Student: The site on this type-4 uracil-DNA glycosylase from Eubacteriales combines an arginine-rich loop, scattered acids and a nonpolar patch. How can a small helical binder satisfy all of them?

Target: MLKKLDNLYKDIALCTKCPLAADRTNPVRDNGDPEKAAAVLVGEAPGANEVKYGIPFAGEAGKKLSGYLALAGLAREDVYITNVVRCRPTSNGGRRNRTPSREIPSCGDWLNSELAIIRPKTVVTLGNISLKWICGKQYNIGNCHGKLLKAGDMAIIPMYHPAAAIYRRELDELIRAEFQKLGYYLKGNGLC

Starting binder: MTEFEKRLKAVLDSIEDLAEARQELLEALAKNGDPSSDEVYDAEFRVFQEVSDLMSAIEKLKQ

Modelled complex:
Amino acid sequence: MLKKLDNLYKDIALCTKCPLAADRTNPVRDNGDPEKAAAVLVGEAPGANEVKYGIPFAGEAGKKLSGYLALAGLAREDVYITNVVRCRPTSNGGRRNRTPSREIPSCGDWLNSELAIIRPKTVVTLGNISLKWICGKQYNIGNCHGKLLKAGDMAIIPMYHPAAAIYRRELDELIRAEFQKLGYYLKGNGLC
Amino acid sequence: MTEFEKRLKAVLDSIEDLAEARQELLEALAKNGDPSSDEVYDAEFRVFQEVSDLMSAIEKLKQ
Repeated sequence: MLKKLDNLYKDIALCTKCPLAADRTNPVRDNGDPEKAAAVLVGEAPGANEVKYGIPFAGEAGKKLSGYLALAGLAREDVYITNVVRCRPTSNGGRRNRTPSREIPSCGDWLNSELAIIRPKTVVTLGNISLKWICGKQYNIGNCHGKLLKAGDMAIIPMYHPAAAIYRRELDELIRAEFQKLGYYLKGNGLC
Repeated sequence: MTEFEKRLKAVLDSIEDLAEARQELLEALAKNGDPSSDEVYDAEFRVFQEVSDLMSAIEKLKQ
């Protein structure tokens, strides 16, 4: 597993499948151990802090995520975190953040390869883009959050992205409750 | 340009980027009757990203 994942990330670091490669500064990769992970968490794409530090969830959303994981009985090291899109989606010469679009089909194949190597029993999607990539375009986070879905042999548990609680503070209690339920689910399946 | 002038320009540019993201959110809300729609969700997330980048630019200016 780990050698195949290392080789995959060497290929990702050299990727030129979309224009975002031209502005890539730090490859973003989780420091955790996917063999011991209770679940794989899949976000949308790295932001500015993530590319600065080379790790996923390095900013304020990461602090929220750590708090939610604790409610599931998990430390950050108990999960493996990745993204659908590997490079920061920008416009205006690399300054303005934008929603990934055409990058998703090109870059999503890296995620498919990553998941094929890890073969997680449980995947937590964070936000709309990872939900749609893994489960299908018909899925919407507003209708699916906290539910138990399937994609092949993987259990999929969609969650709002932790950043949503920062700008929609009313979501904080909902996300907290759903991460508590995630904790019960993972314990009940012998995953943590 | 001095280091201070570069950092101030970054803050001013970030304010413009936030204003653009906010306008895109307002347009998404006007177009979509359901605030849980994909377009509204994605536009709100971009506003968050611009706020986060502005805060980082301000912290650098203060150094």

Tutor: We can compare each mutant with the incumbent, the best design so far. Every structure and outcome here comes from computational prediction, with nothing measured.

Student: Take the binder mutation P35->Y. This loop proline makes a backbone hydrogen bond to target R168.

Tutor: Predicted binding is essentially unchanged, so the incumbent stays. Y35 rests against R168 without that bond, perhaps an even trade.

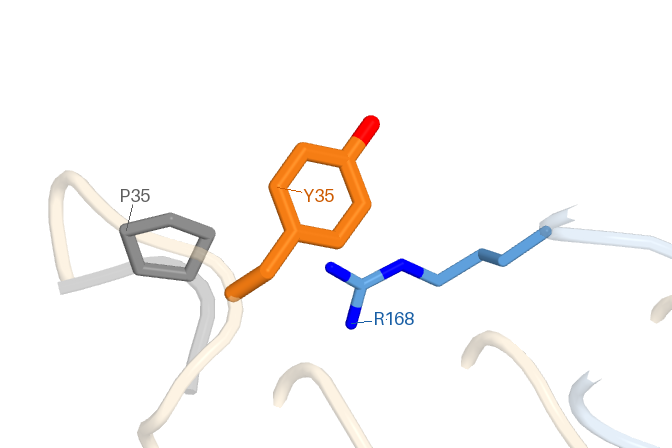
P35->Y beside target R168, with the old side chain gray, the new one orange and target residues blue. Throughout, dashed lines are the polar contacts of just the one model drawn; some don't hold up in repeat predictions, and the text doesn't count them.

Student: What about E24->Y with F45->R? E24 on helix 1 pairs with target R96, and F45 on helix 2 lies against target H161 and A163.

Tutor: Computed binding goes down sharply, and the binder has no reliable placement. Removing a salt bridge and putting charge into a packing site could both contribute.

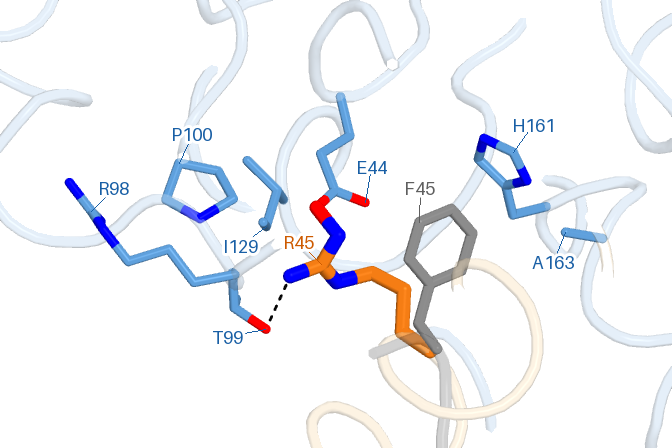
F45->R near target H161 and A163.

Student: Suppose we combine A21->M, S36->T, E44->N and F45->Q. A21 grazes target R96, and S36's backbone bonds to target N140. Binder E44 pairs with target R168 and touches Y167, while F45 covers H161 and A163.

Tutor: Predicted binding is greatly reduced, with no dependable pose. A polar glutamine may suit position 45 poorly, but the other mutations share the suspicion.

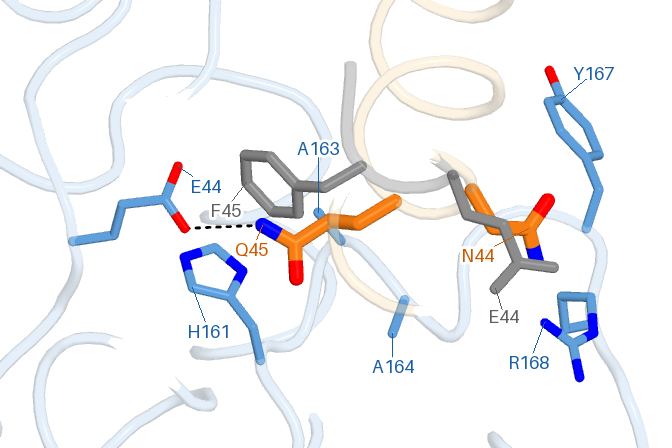
F45->Q and E44->N near target H161, A163, Y167 and R168.

Student: And R46->Y with D53->N, both on helix 2? R46 forms a salt bridge with target E44 and hydrogen-bonds to R98's backbone and T99. D53 pairs with target R88 and bonds to N97.

Tutor: Computed binding falls steeply, leaving the pose uncertain. Both replacements are neutral, so losing complementary charges is a plausible cause.

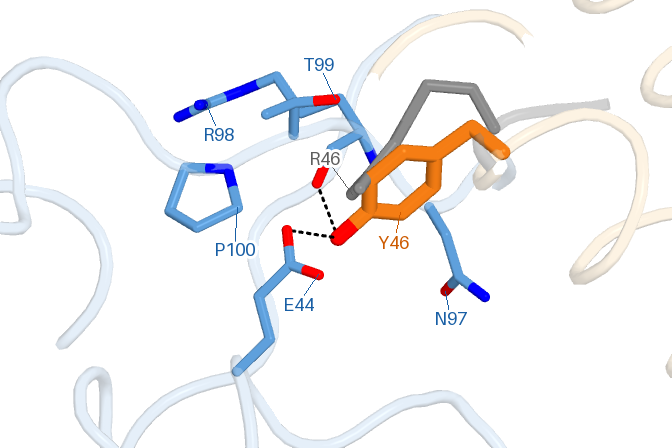
R46->Y beside target E44, R98 and T99.

Student: What does E50->A do? Binder E50 pairs with target R96 and hydrogen-bonds to N97, including its backbone.

Tutor: Predicted binding is reduced. A50 only brushes N97. Binder E16 and E20 pick up salt bridges to target R95 and R96, but apparently cannot replace the glutamate's network.

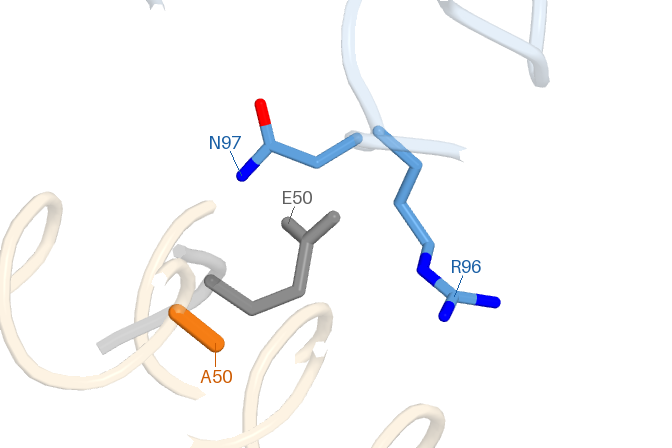
E50->A beside target R96 and N97.

Student: How about E24->P alone, at that helix 1 salt bridge to target R96?

Tutor: Computed binding goes down. P24 makes no lasting contact, and binder E50 also loses its bridge to R96, although E20 gains one. The missing charge may matter, as may proline's tendency to distort helices.

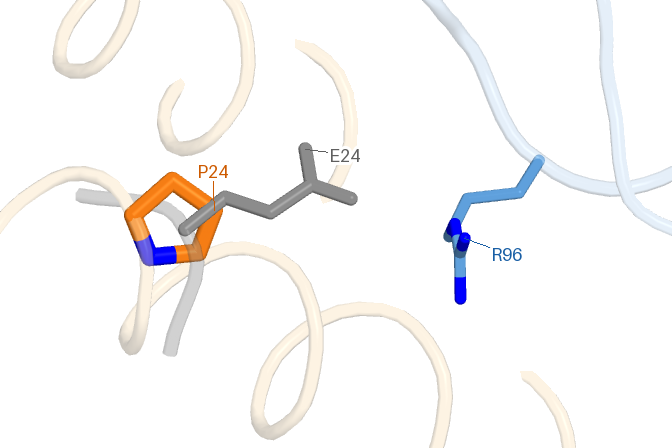
E24->P near target R96.

Student: Now pair R46->Y with K60->W. R46 holds target E44, R98 and T99, while binder K60 has no steady partner.

Tutor: There is a large drop in predicted binding, and no trustworthy pose. Both mutants containing Y46 fare this way, which suggests the arginine matters, though neither isolates it.

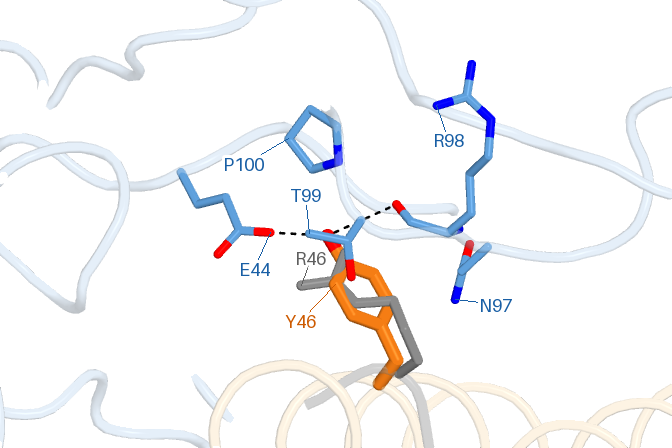
R46->Y among target E44, N97, R98 and T99.

Student: What about E20->D on helix 1, where the glutamate just reaches target N92 and R96?

Tutor: Computed binding stays about level, and the incumbent remains. D20 still skims R96. With the charge preserved, so marginal a contact probably tolerates shortening.

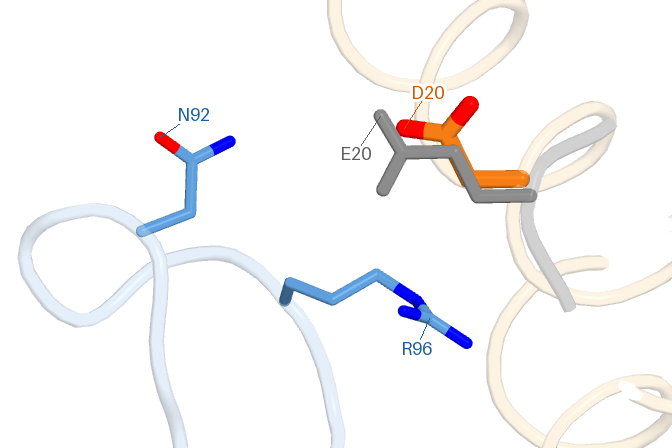
E20->D near target N92 and R96.

Student: Consider Q23->A, S36->L, Y41->M and F48->Y together. Q23 has no steady target contact, and S36's backbone bonds to target N140. On helix 2, Y41 touches target G127, N128, I141 and Y160, and F48 covers A163, I166 and Y167.

Tutor: Predicted binding is improved, and this becomes the incumbent. A23 stays clear of the target, L36 keeps the backbone bond, M41 touches only I141, and Y48 retains the phenylalanine's partners. Binder E20 gains a salt bridge to target R96, while D17 loses its backbone bond there. These contacts do not clearly explain the gain, and no single mutation can take credit.

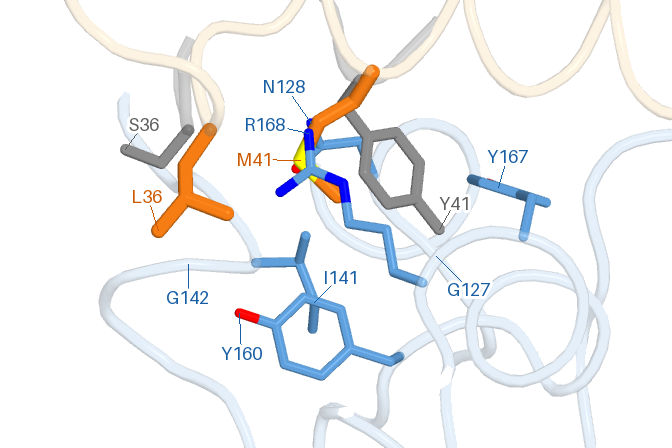
Y41->M and S36->L with target G127, N128, I141 and Y160.

Student: From there, what of F45->L with D53->T? F45 sits on target H161 and A163, and D53 engages R88 and N97.

Tutor: Computed binding goes down a long way. L45 keeps only H161, T53 hardly reaches N97, and binder D42 comes close to the like-charged target E44. Thinner packing and lost polar bonds probably add up.

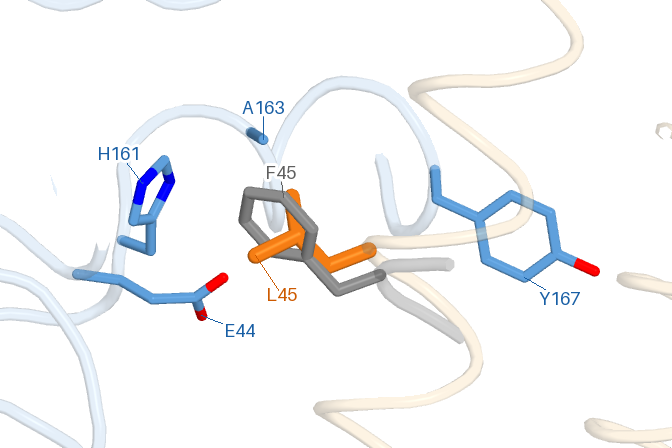
F45->L beside target H161 and A163.

Student: And A21->D alone? That helix 1 alanine makes only glancing contact with target R96.

Tutor: Predicted binding is severely reduced, and no convincing pose emerges. The contacts offer no explanation. Aspartate might disturb the helix or its packing within the binder, despite the nearby arginine.

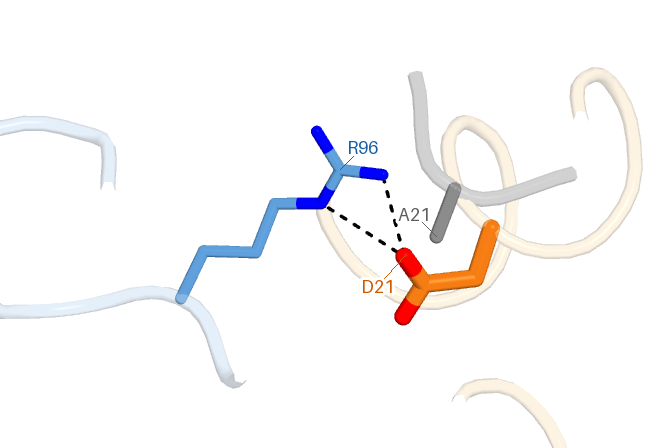
A21->D near target R96.

Student: What happens with V51->F, a helix 2 position without any steady target contact?

Tutor: Computed binding goes up, giving a new incumbent that carries F51. The ring reaches target I166 and Y167, while binder V47 gains contact with Y167 and Y48 with A164. Extra nonpolar burial likely outweighs the losses: binder D38's hydrogen bonds to target N128 and N140, and M41's contact with I141.

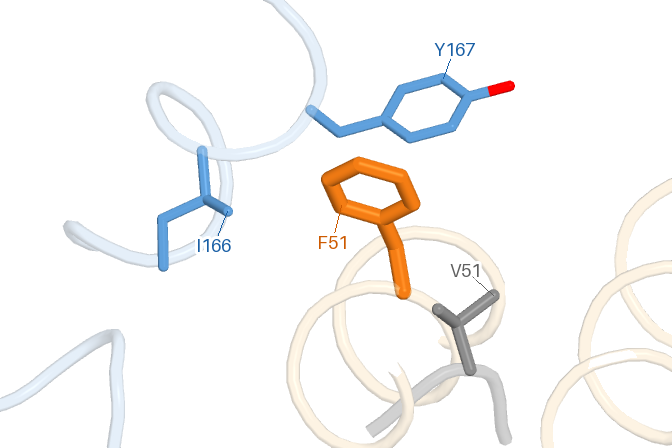
V51->F beside target I166 and Y167.

Student: Then D38->E? This aspartate near the start of helix 2 forms a salt bridge with target K132.

Tutor: Predicted binding is reduced. E38 keeps the bridge and also leans on target N128, so the contacts do not account for the decline. The longer side chain may cost more to hold still.

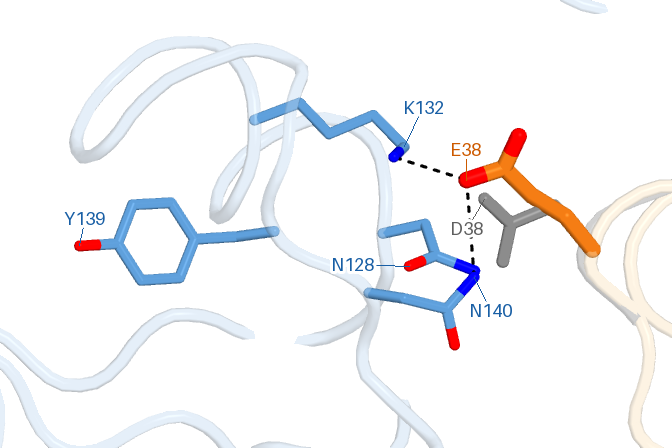
D38->E near target N128 and K132, with the old binder laid onto the new pose.

Student: Take D13->W, D17->W, E24->D and V47->F. On helix 1, D13 and D17 pair with target R95, D17 also touches R96, and E24 pairs with R96. V47 on helix 2 meets target Y167.

Tutor: Computed binding drops heavily. W13 scarcely meets R95, and W17 lies against both arginines. D24 and F47 keep their partners, but binder E16 loses its bridge to R95. Stripping charge pairs from that arginine is the likeliest cause, though unproven in this combination.

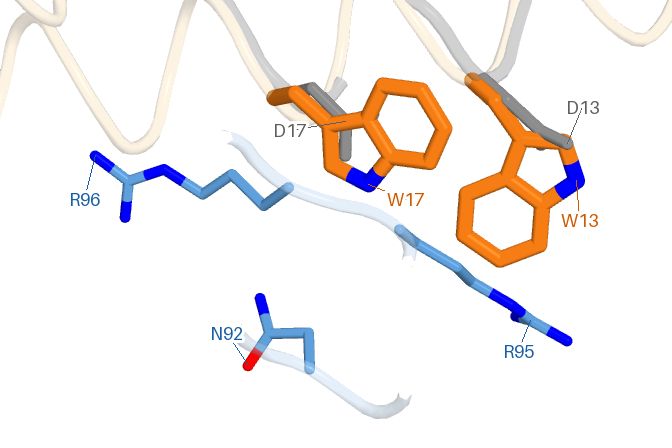
D17->W and D13->W beside target R95 and R96.

Student: What about S52->M with S56->K on helix 2? S52 lightly touches target E60, A163 and I166, and S56 brushes target N49 and E60.

Tutor: Predicted binding is much reduced, with no settled pose. Longer side chains may crowd this stretch, even if lysine could in principle pair with E60.

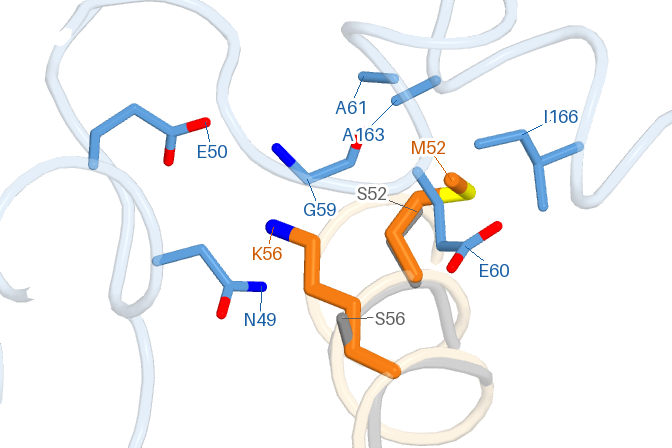
S52->M and S56->K near target N49, E60 and I166, with the mutant laid onto the earlier design's pose.

Student: And L36->M with F45->L? L36's backbone bonds to target N140, and F45 now contacts target E44, H161 and A163.

Tutor: Computed binding goes down. M36 trades its bond for packing against target Y160 and L171, L45 keeps only H161, and binder Y48 loses target A164 and R168. Both mutants containing L45 decline, so branched leucine may fit poorly, though it never appears alone.

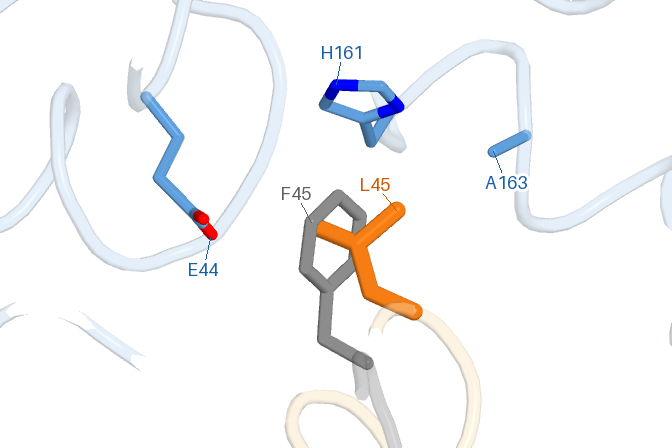
F45->L among target E44, H161 and A163.

Student: How about D42->N with F45->M? D42 on helix 2 rests against target T99, and F45 against target E44, H161 and A163.

Tutor: Predicted binding is improved, making this the incumbent. N42 still touches T99, and M45 touches only H161, just as leucine does, so reduced packing alone cannot explain the leucine results. Asparagine may relieve repulsion from target E44, or flexible methionine may fit more comfortably. Their effects cannot be separated.

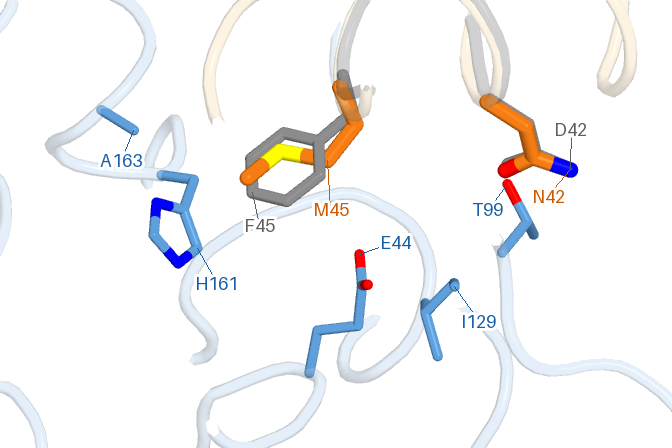
F45->M and D42->N near target E44, T99 and H161.

Student: Which design is best overall?

Tutor: That last mutant, whose predicted binding is greatly improved over the start, with a confidently modelled interface. It carries Q23->A, S36->L, Y41->M, D42->N, F45->M, F48->Y and V51->F.

Final binder: MTEFEKRLKAVLDSIEDLAEARAELLEALAKNGDPLSDEVMNAEMRVYQEFSDLMSAIEKLKQ

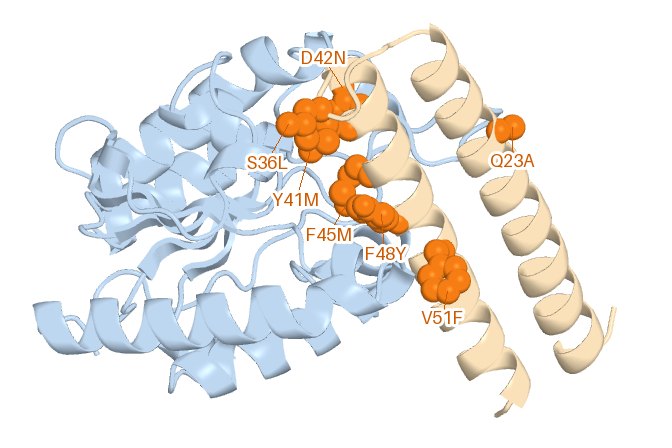
The final complex, with the target pale blue, the binder pale orange and side chains that differ from the start as orange spheres.

Student: So what does this target want from a binder?

Tutor: The predictions favor acids facing its arginine loop: binder D13, E16 and D17 toward target R95, and E20, E24 and E50 toward R96, with E50 and D53 hydrogen-bonding to N97. They favor the short aspartate at 38 for target K132 and, less certainly, arginine at 46 and neutral asparagine at 42 near target E44 and T99.

The nonpolar patch around target A163, I166 and Y167 suits aromatic rings at binder 48 and 51, with F51 the clearest single gain in computed binding. Position 45 accommodates phenylalanine or, alongside N42, methionine against target H161.

The predictions argue against aspartate at 21, proline at 24, glutamate at 38 and alanine at 50. On evidence from combined mutations only, they also discourage leucine or polar residues at 45, tyrosine at 46, tryptophans at 13 and 17, neutralizing 53, and long side chains at 52 and 56.